Fitting a nanobody to a Leptospiraceae anti-sigma factor antagonist

A patch of leucines, valines and other nonpolar side chains offers a binder plenty of surface to bury, but little to hold it in one orientation. The site considered here, on an anti-sigma factor antagonist from a Leptospiraceae bacterium, mixes such residues on helices and loops with lysines and aspartates. A binder must cover the greasy parts without crowding them or stranding a polar group away from water.

Target sequence: MSSDFNEEAEILSVVIQSGELLAIRLNEDLKMENAPEFFEGFQQALEDTHSTVVVDFSRIRFVDSSGVGILLKCAHSIRNRGGRFRILGLSRALLSVFKLAGLLKIFEVMENEQAQKEYPALFE

Starting nanobody (VHH) sequence: QVQLQESGGGLVQAGGSLRLSCAASGSTGSIFAGGWYRQAPGKLRELVAAIITGDITDYADSVKGRFTISRDNAKNTVYLQMNSLKAEDTAVYYCNALFTSGGEYHNYWGQGTQVTVSS

Predicted complex (target, then binder):
């Protein structure tokens, strides 16, 4: 199936898919060109038992308008079923952009120390 | 490179309306987020309204239901419709726009436009 194929070139990796928690990590900047691929991967990873979704931004530095739109679509789908959608791992530069753009009022963004306490498997 | 020009401010009676415009010129990218801030004398600058992708909006509590932010991406322009104006709305209003181009963010501020609401 993937003898010559780089399976780690996917837009996201599923890090935790257990119980009520889905934790995914972005592997590429989230942009118009790959936002549909992210959404498809998110939908495939999401199970009816997941009530908390965590998205790890530690590997990326940029999100465009389409990327924000897809993240909001994901967050909305989780919140509509009573769940919680959380973002963690923002770089200092990207956090500053989120603050300036007002995105911290729309997304639950975790502090790195809190994220390390709650989701240590994301921090090797 | 990019310049933001506010227009539409002025003197208006309480209960009246104004529409502010913020036109961006020299842009080679797209608006990631737009916003209006205001500053009254002796006060800190405060967010009035913001608009981001997907027409998601956020408003200060003091203006909810009275003000509406919108944008026209073809003109690279952000608007603030201000209805039911009150004396406490008197301030200099500043446009802010955050653009994306080439995988980077570029932040700009306008020079401000005065809004004065008389009773």
């Amino acid at each position: 199936m993937s003898s010559d194929f780089n399976e780690e070139a996917e837009i996201l990796s599923v890090v935790i898919q257990s119980g009520e928690l889905l934790a995914i990590r972005l592997n590429e900047d989230l942009k118009m060109e790959n936002a549909p691929e992210f959404f498809e991967g998110f939908q495939q990873a999401l199970e009816d038992t997941h009530s908390t979704v965590v998205v790890d931004f530690s590997r990326i530095r940029f999100v465009d308008s389409s990327g924000v739109g897809i993240l909001l679509k994901c967050a909305h789908s989780i919140r509509n079923r009573g769940g919680r959608f959380r973002i963690l791992g923002l770089s200092r530069a990207l956090l500053s952009v989120f603050k300036l753009a007002g995105l911290l009022k729309i997304f639950e963004v975790m502090e790195n120390e809190q994220a390390q306490k709650e989701y240590p498997a994301l921090f090797e | 490179q990019v310049q933001l020009q506010e227009s539409g401010g002025g003197l208006v009676q309480a209960g009246g309306s104004l529409r502010l415009s913020c036109a961006a010129s020299g842009s080679t990218g797209s608006i990631f987020a737009g916003g209006w801030y205001r500053q009254a004398p002796g006060k800190l600058r405060e967010l009035v309204a913001a608009i981001i992708t997907g027409d998601i909006t956020d408003y200060a509590d003091s203006v909810k239901g009275r003000f509406t932010i919108s944008r026209d991406n073809a003109k690279n322009t952000v608007y603030l419709q201000m209805n039911s104006l009150k004396a406490e709305d008197t301030a200099v209003y500043y446009c802010n726009a955050l653009f994306t181009s080439g995988g980077e963010y570029h932040n700009y501020w306008g020079q401000g436009t005065q809004v004065t609401v008389s009773s």

All structures and binding outcomes here come from a model, and none has been measured. Residues are numbered sequentially along each chain, without an antibody numbering scheme.

At the outset, the nanobody's CDR1 places Phe32 and Ala33 near the middle of the site. CDR2 reaches from the target's Ser65 to Leu72 and Lys105, while CDR3 covers the target's Phe62, Leu94, Val97 and Leu100. Each variant is compared with the current lead, initially this starting design.

The first variant, I56F in CDR2, is predicted to be neutral. Ile56 lies against the target's Leu72 and Ile106, whereas the phenylalanine keeps only Leu72. The larger ring brings no evident gain, and the lead is unchanged.

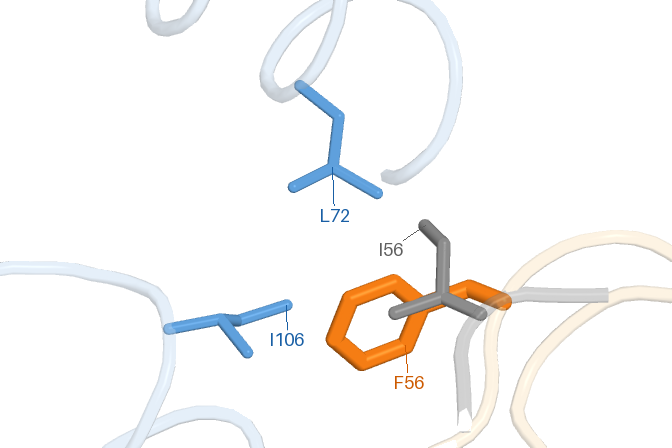
I56F beside the target's Leu72 and Ile106, with the old side chain in gray, the new one in orange and target residues in blue. Only one of the repeated predictions is pictured each time, with dashes for its possible hydrogen bonds; the text goes by what most predictions agree on, which may be fewer bonds.

Combining D58E in CDR2 with G103D in CDR3 is predicted to improve binding. Asp58 forms a salt bridge with the target's Lys105; the longer Glu58 gives that up and rests against Lys105 and Ile106. Gly103 only grazes the target's Phe62, but Asp103 leans on that ring and forms a salt bridge with the target's Lys31. Either edit or both may be responsible, and both enter the new lead.

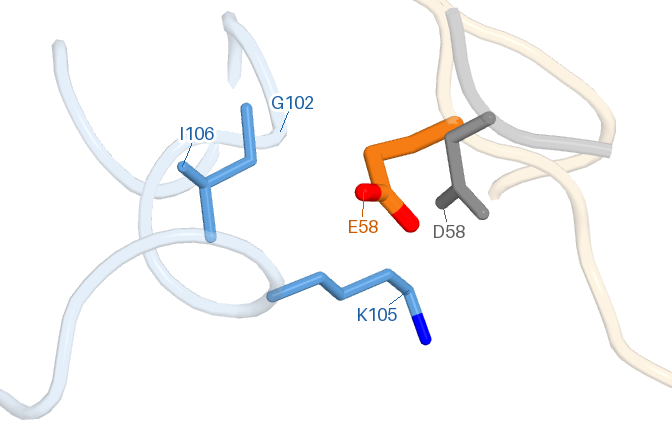
D58E with the target's Gly102, Lys105 and Ile106.

Repeated on this background, I56F is again predicted to be harmless, with no advantage. This time the isoleucine touches only the target's Leu72 and the phenylalanine adds Ile106. Reaching Ile106 is apparently not enough to matter, and Ile56 stays.

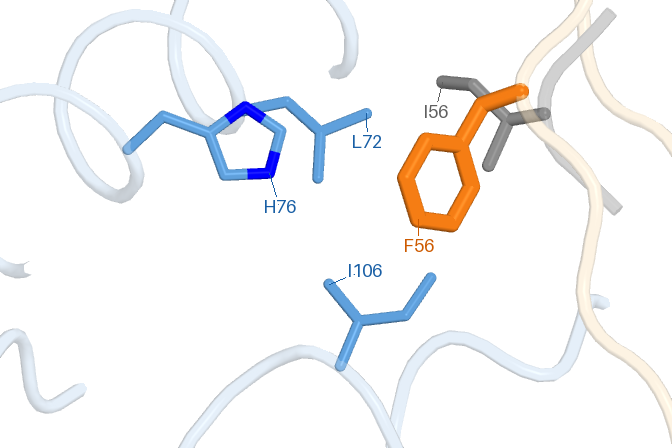
I56F with the target's Leu72, His76 and Ile106.

With A50D in CDR2, the nanobody is far less likely to bind, by the model. Ala50 sits just within reach of the target's Ala101 and Gly102, and the variant cannot be placed reliably. A carboxylate here would probably lose water without finding a partner, and the extra bulk may also be unwelcome.

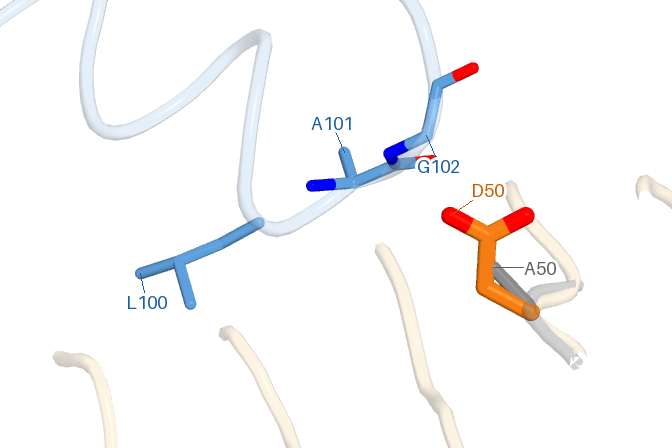
A50D laid onto the lead's pose, near the target's Leu100, Ala101 and Gly102.

Y105F in CDR3 is predicted to be strongly deleterious. The nanobody's Tyr105 nestles among the target's Phe62, Leu94 and Val97 and hydrogen bonds to the backbone of Val63. Phenylalanine lacks only the hydroxyl, yet the model no longer settles on a binding arrangement. This suggests that the hydrogen bond fixes the ring's position in a way nonpolar contact cannot.

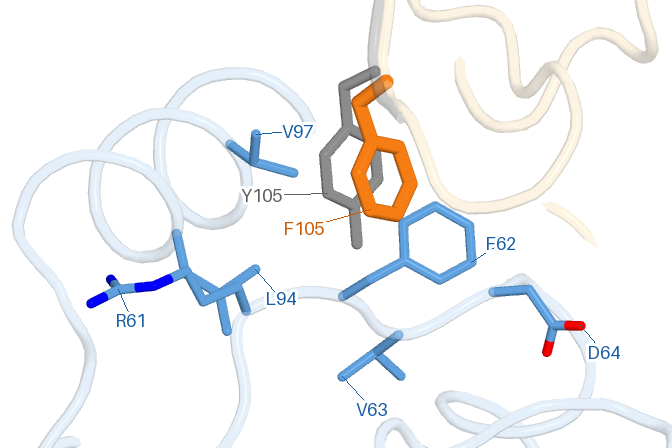
Y105F laid onto the lead's pose, with the target's Arg61 to Asp64, Leu94 and Val97.

The CDR3 pair E104L and Y105V makes a much poorer predicted binder. Glu104 only brushes the target's Phe62, while valine at 105 removes both ring and hydroxyl, and no dependable complex emerges. The previous variant makes the lost tyrosine the likelier cause, though the effect of E104L alone is unknown.

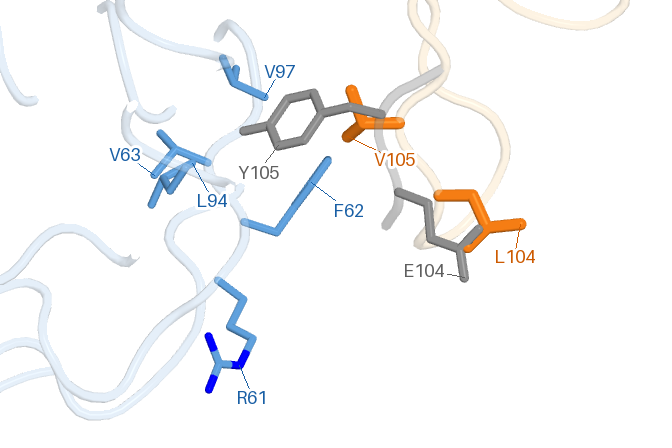
E104L and Y105V laid onto the lead's pose, with the target's Arg61 to Val63, Leu94 and Val97.

F32Y in CDR1 is predicted to impair binding severely. Phe32 lies against the target's Asp64, Ser65 and Val68, and with tyrosine the placement becomes uncertain. The added hydroxyl may find neither room nor a partner. Tyrosine and phenylalanine thus appear to be poor substitutes for each other at both 32 and 105.

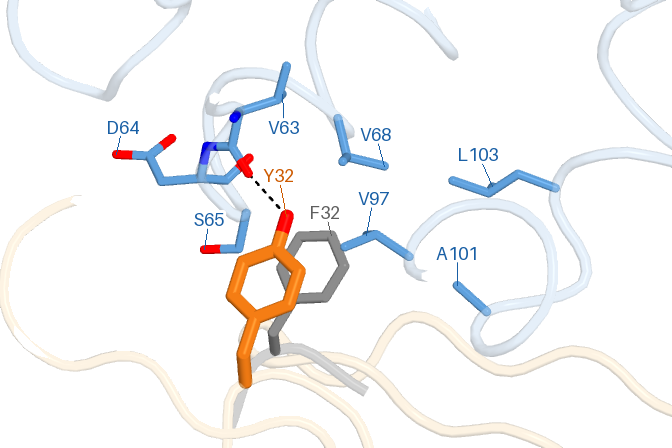
F32Y with the target's Val63 to Ser65, Val68, Val97, Ala101 and Leu103.

For I52W in CDR2, the prediction is a very harmful effect. Ile52 meets the target's Ala101 and Leu103, and the tryptophan variant has no trustworthy fit. Indole is just as able to make nonpolar contact, so its size and rigid shape are the likely problem.

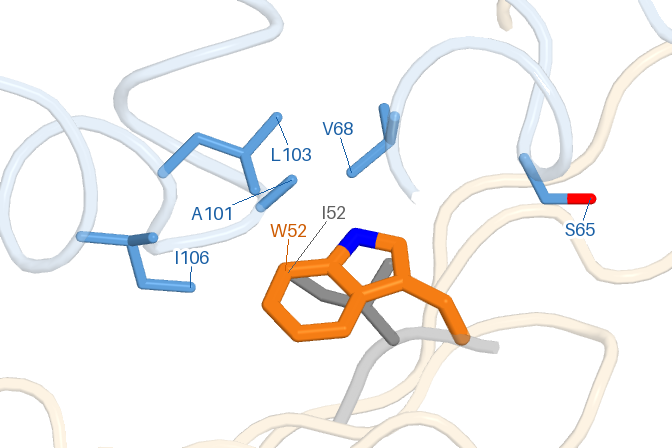
I52W with the target's Ser65, Val68, Ala101, Leu103 and Ile106.

The neighboring edit T53S is predicted to be beneficial. Thr53 touches the target's Ser65, whereas Ser53 makes no lasting contact; farther away, the nanobody's Asn107 gains a contact with the target's Leu100. Removing a methyl group may let the nanobody settle differently, although the contacts do not establish this. Ser53 joins the lead.

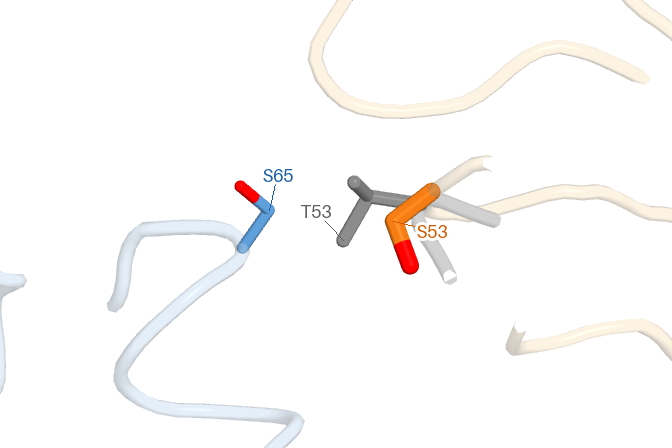
T53S beside the target's Ser65.

I56L gives a poorer predicted binder. The leucine keeps the target's Leu72 and adds Ile106, but the nanobody's Ile52 loses touch with the target's Ser65. Moving the side chain's branch point may disturb its neighbor, so a local gain need not help the whole interface.

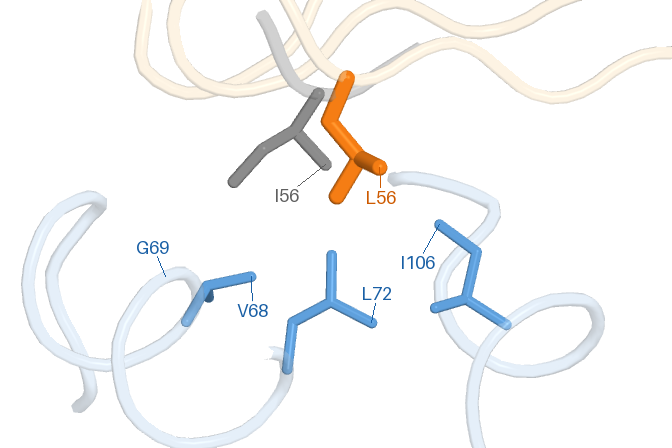
I56L with the target's Val68, Gly69, Leu72 and Ile106.

Together, I52F and E58D in CDR2 are predicted to be highly deleterious. In the current lead, Ile52 contacts the target's Ser65 and Leu103, and Glu58 contacts Lys105 and Ile106. The model finds no convincing arrangement for the double variant, which by itself cannot show which edit is at fault.

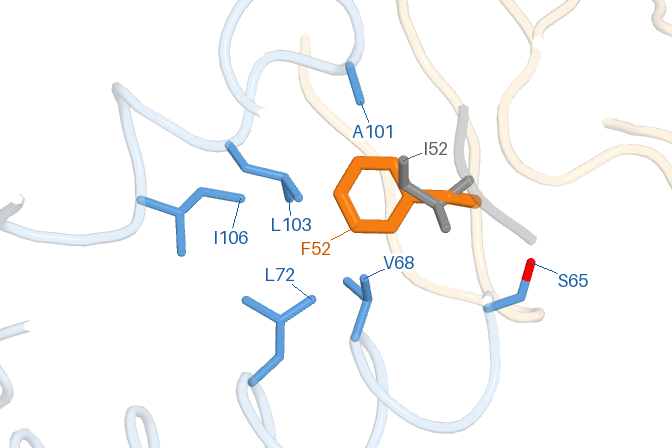
I52F with the target's Ser65, Val68, Leu72, Ala101, Leu103 and Ile106.

On its own, I52F also leaves the nanobody far less likely to bind, by the model. The complex is again poorly defined, so replacing Ile52 is enough for a large loss even with Glu58 present. As with tryptophan, the space between the target's Ser65 and Leu103 seems ill suited to an aromatic ring.

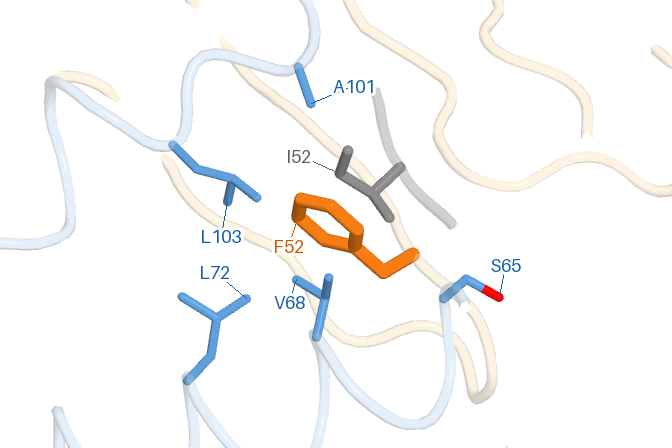
I52F with the target's Ser65, Val68, Leu72, Ala101 and Leu103.

L98I in CDR3 is predicted to be helpful. Leu98 touches the target's Leu100 and Ala101, and Ile98 keeps only Leu100, so the contacts do not explain the gain. A side chain that branches nearer the backbone may suit the local shape better. Ile98 is carried forward.

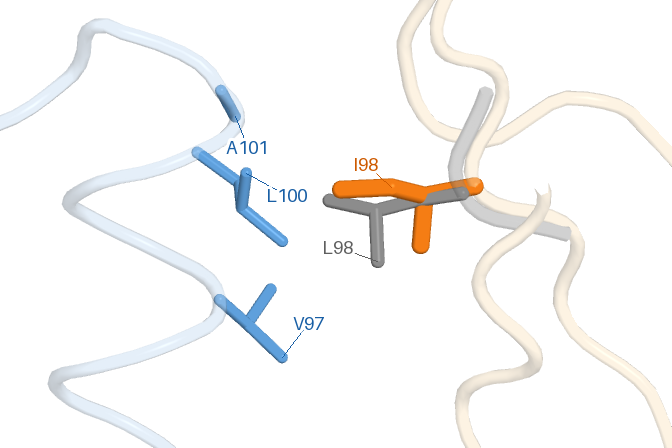
L98I with the target's Val97, Leu100 and Ala101.

Applied to this lead, I56F is predicted to impair binding. Ile56 now reaches the target's Val68 as well as Leu72, and the ring retains only Leu72. The nanobody's Ser53 gains a hydrogen bond to the backbone of the target's Ser65, but Ile52 loses its contact with that serine. An edit that was neutral earlier can evidently become costly once its surroundings shift.

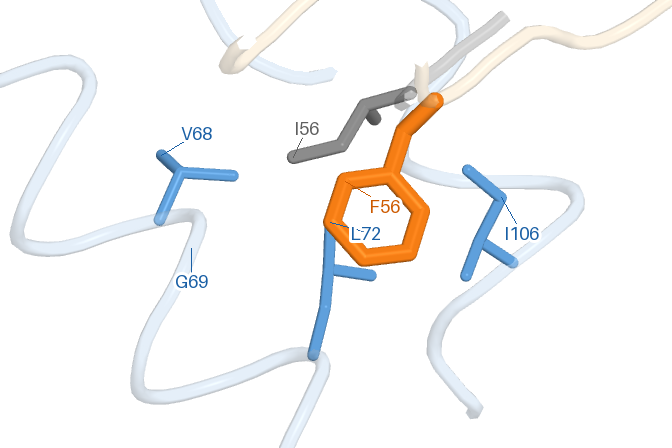
I56F with the target's Val68, Gly69, Leu72 and Ile106.

The CDR3 edit T100N is predicted to be harmful. Threonine and asparagine both lie against the target's Phe62, but in the variant the nanobody's Asp103 no longer rests on the target's Lys31. The branched threonine may be better at holding this loop in shape.

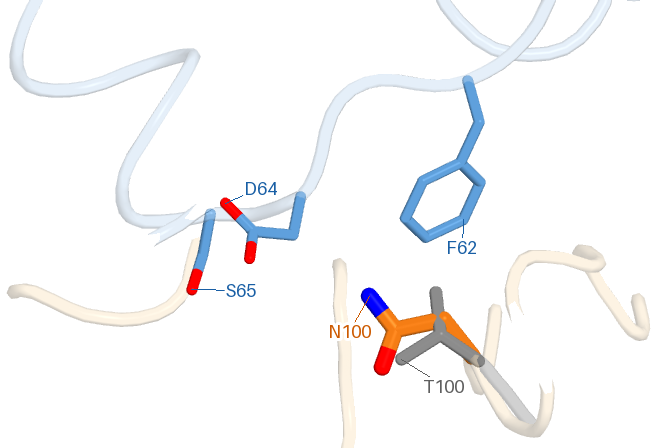
T100N with the target's Phe62, Asp64 and Ser65.

Y105M yields a far poorer predicted binder, and the model cannot position it with any certainty. Methionine is nonpolar enough for the target's Phe62, Leu94 and Val97, but it has no flat ring and no hydroxyl for the Val63 backbone. Hydrophobicity alone seems insufficient here.

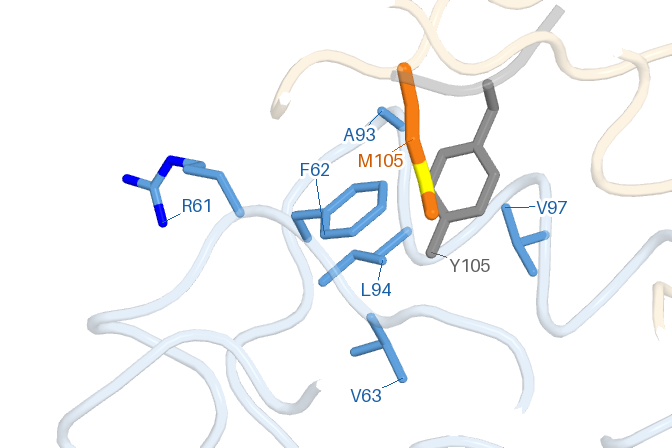
Y105M with the target's Arg61 to Val63, Ala93, Leu94 and Val97.

With A50L, the nanobody is less likely to bind, by the model. Where alanine skims the target's Ala101 and Gly102, leucine reaches Lys105. The nanobody's Phe32 gains the target's Ala101 and Leu103, and Ile52 trades Ser65 for Gly102, but framework residue Tyr37 loses its hydrogen bond to the backbone of the target's Leu100. The bulk appears to shift the interface, and together with A50D this argues for a small residue at 50.

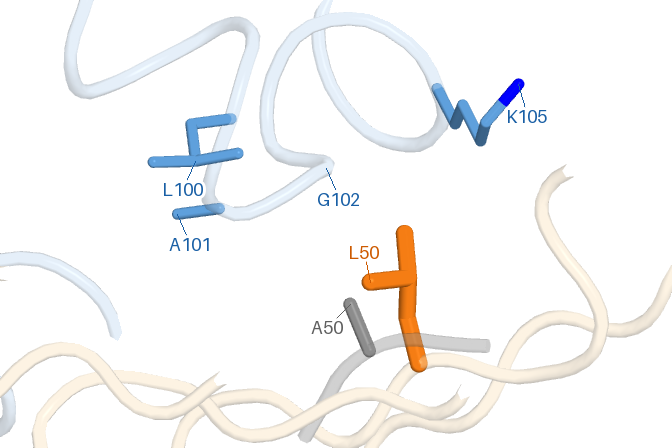
A50L with the target's Leu100, Ala101, Gly102 and Lys105.

Pairing Y59F in CDR2 with Y105F is predicted to impair binding greatly. Position 59 loses its marginal contact with the target's Lys105. The nanobody's Phe105 still sits among the target's Phe62, Leu94 and Val97, but without the bond to Val63, while Phe32 slips off the target's Ser65 and Asp103 no longer lies against Lys31. Y59F is not tested alone, but the result fits the earlier inference that the hydroxyl at 105 matters.

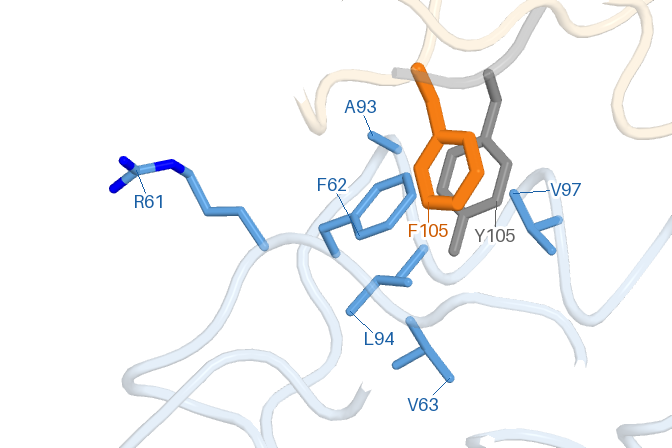
Y105F with the target's Arg61 to Val63, Ala93, Leu94 and Val97.

The best design overall carries T53S, D58E, L98I and G103D. It is a much better predicted binder than the start, and its interface is modelled with confidence.

Final sequence: QVQLQESGGGLVQAGGSLRLSCAASGSTGSIFAGGWYRQAPGKLRELVAAIISGDITEYADSVKGRFTISRDNAKNTVYLQMNSLKAEDTAVYYCNAIFTSGDEYHNYWGQGTQVTVSS

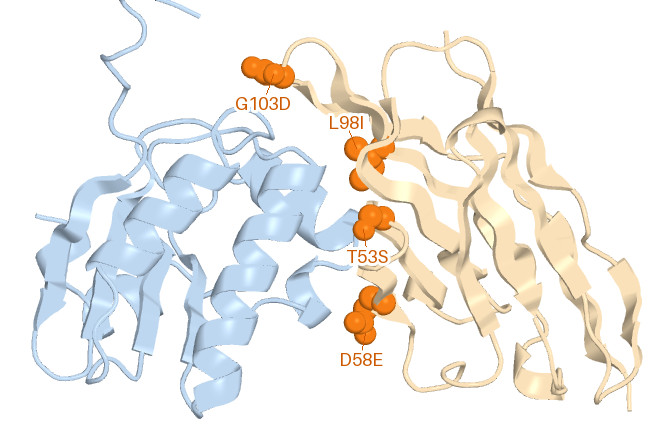
The final complex, with the target in pale blue, the nanobody in pale orange and side chains that differ from the start as orange spheres.

The predictions favor a close fit to this target's nonpolar surface, secured by hydrogen bonds to its backbone. The positions least tolerant of the tested edits call for tyrosine at 105, bonded to the target's Val63; phenylalanine at 32, against Asp64, Ser65, Val68 and Val97; and a compact aliphatic isoleucine at 52, against Ser65, Val68 and Leu103. Around these, the model prefers Ile56 on the target's Val68 and Leu72, Thr100 on its Phe62, and small residues at 50 and 53. The nanobody's Ile98, Tyr37 and Trp109 gather around the target's Leu100, with Tyr37 bonded to its backbone.

At the edges, the predictions favor Glu58 and Asp103 as a pair, facing the target's Lys105 and Lys31 respectively, even though Asp103 also lies near the like-charged Asp29. They argue against aromatic rings at 52, charge or bulk at 50, a hydroxyl on the ring at 32, leucine or phenylalanine at 56, asparagine at 100 and any loss of the hydroxyl at 105. At this site, shape and well-placed polar groups appear to count for more than added hydrophobic bulk.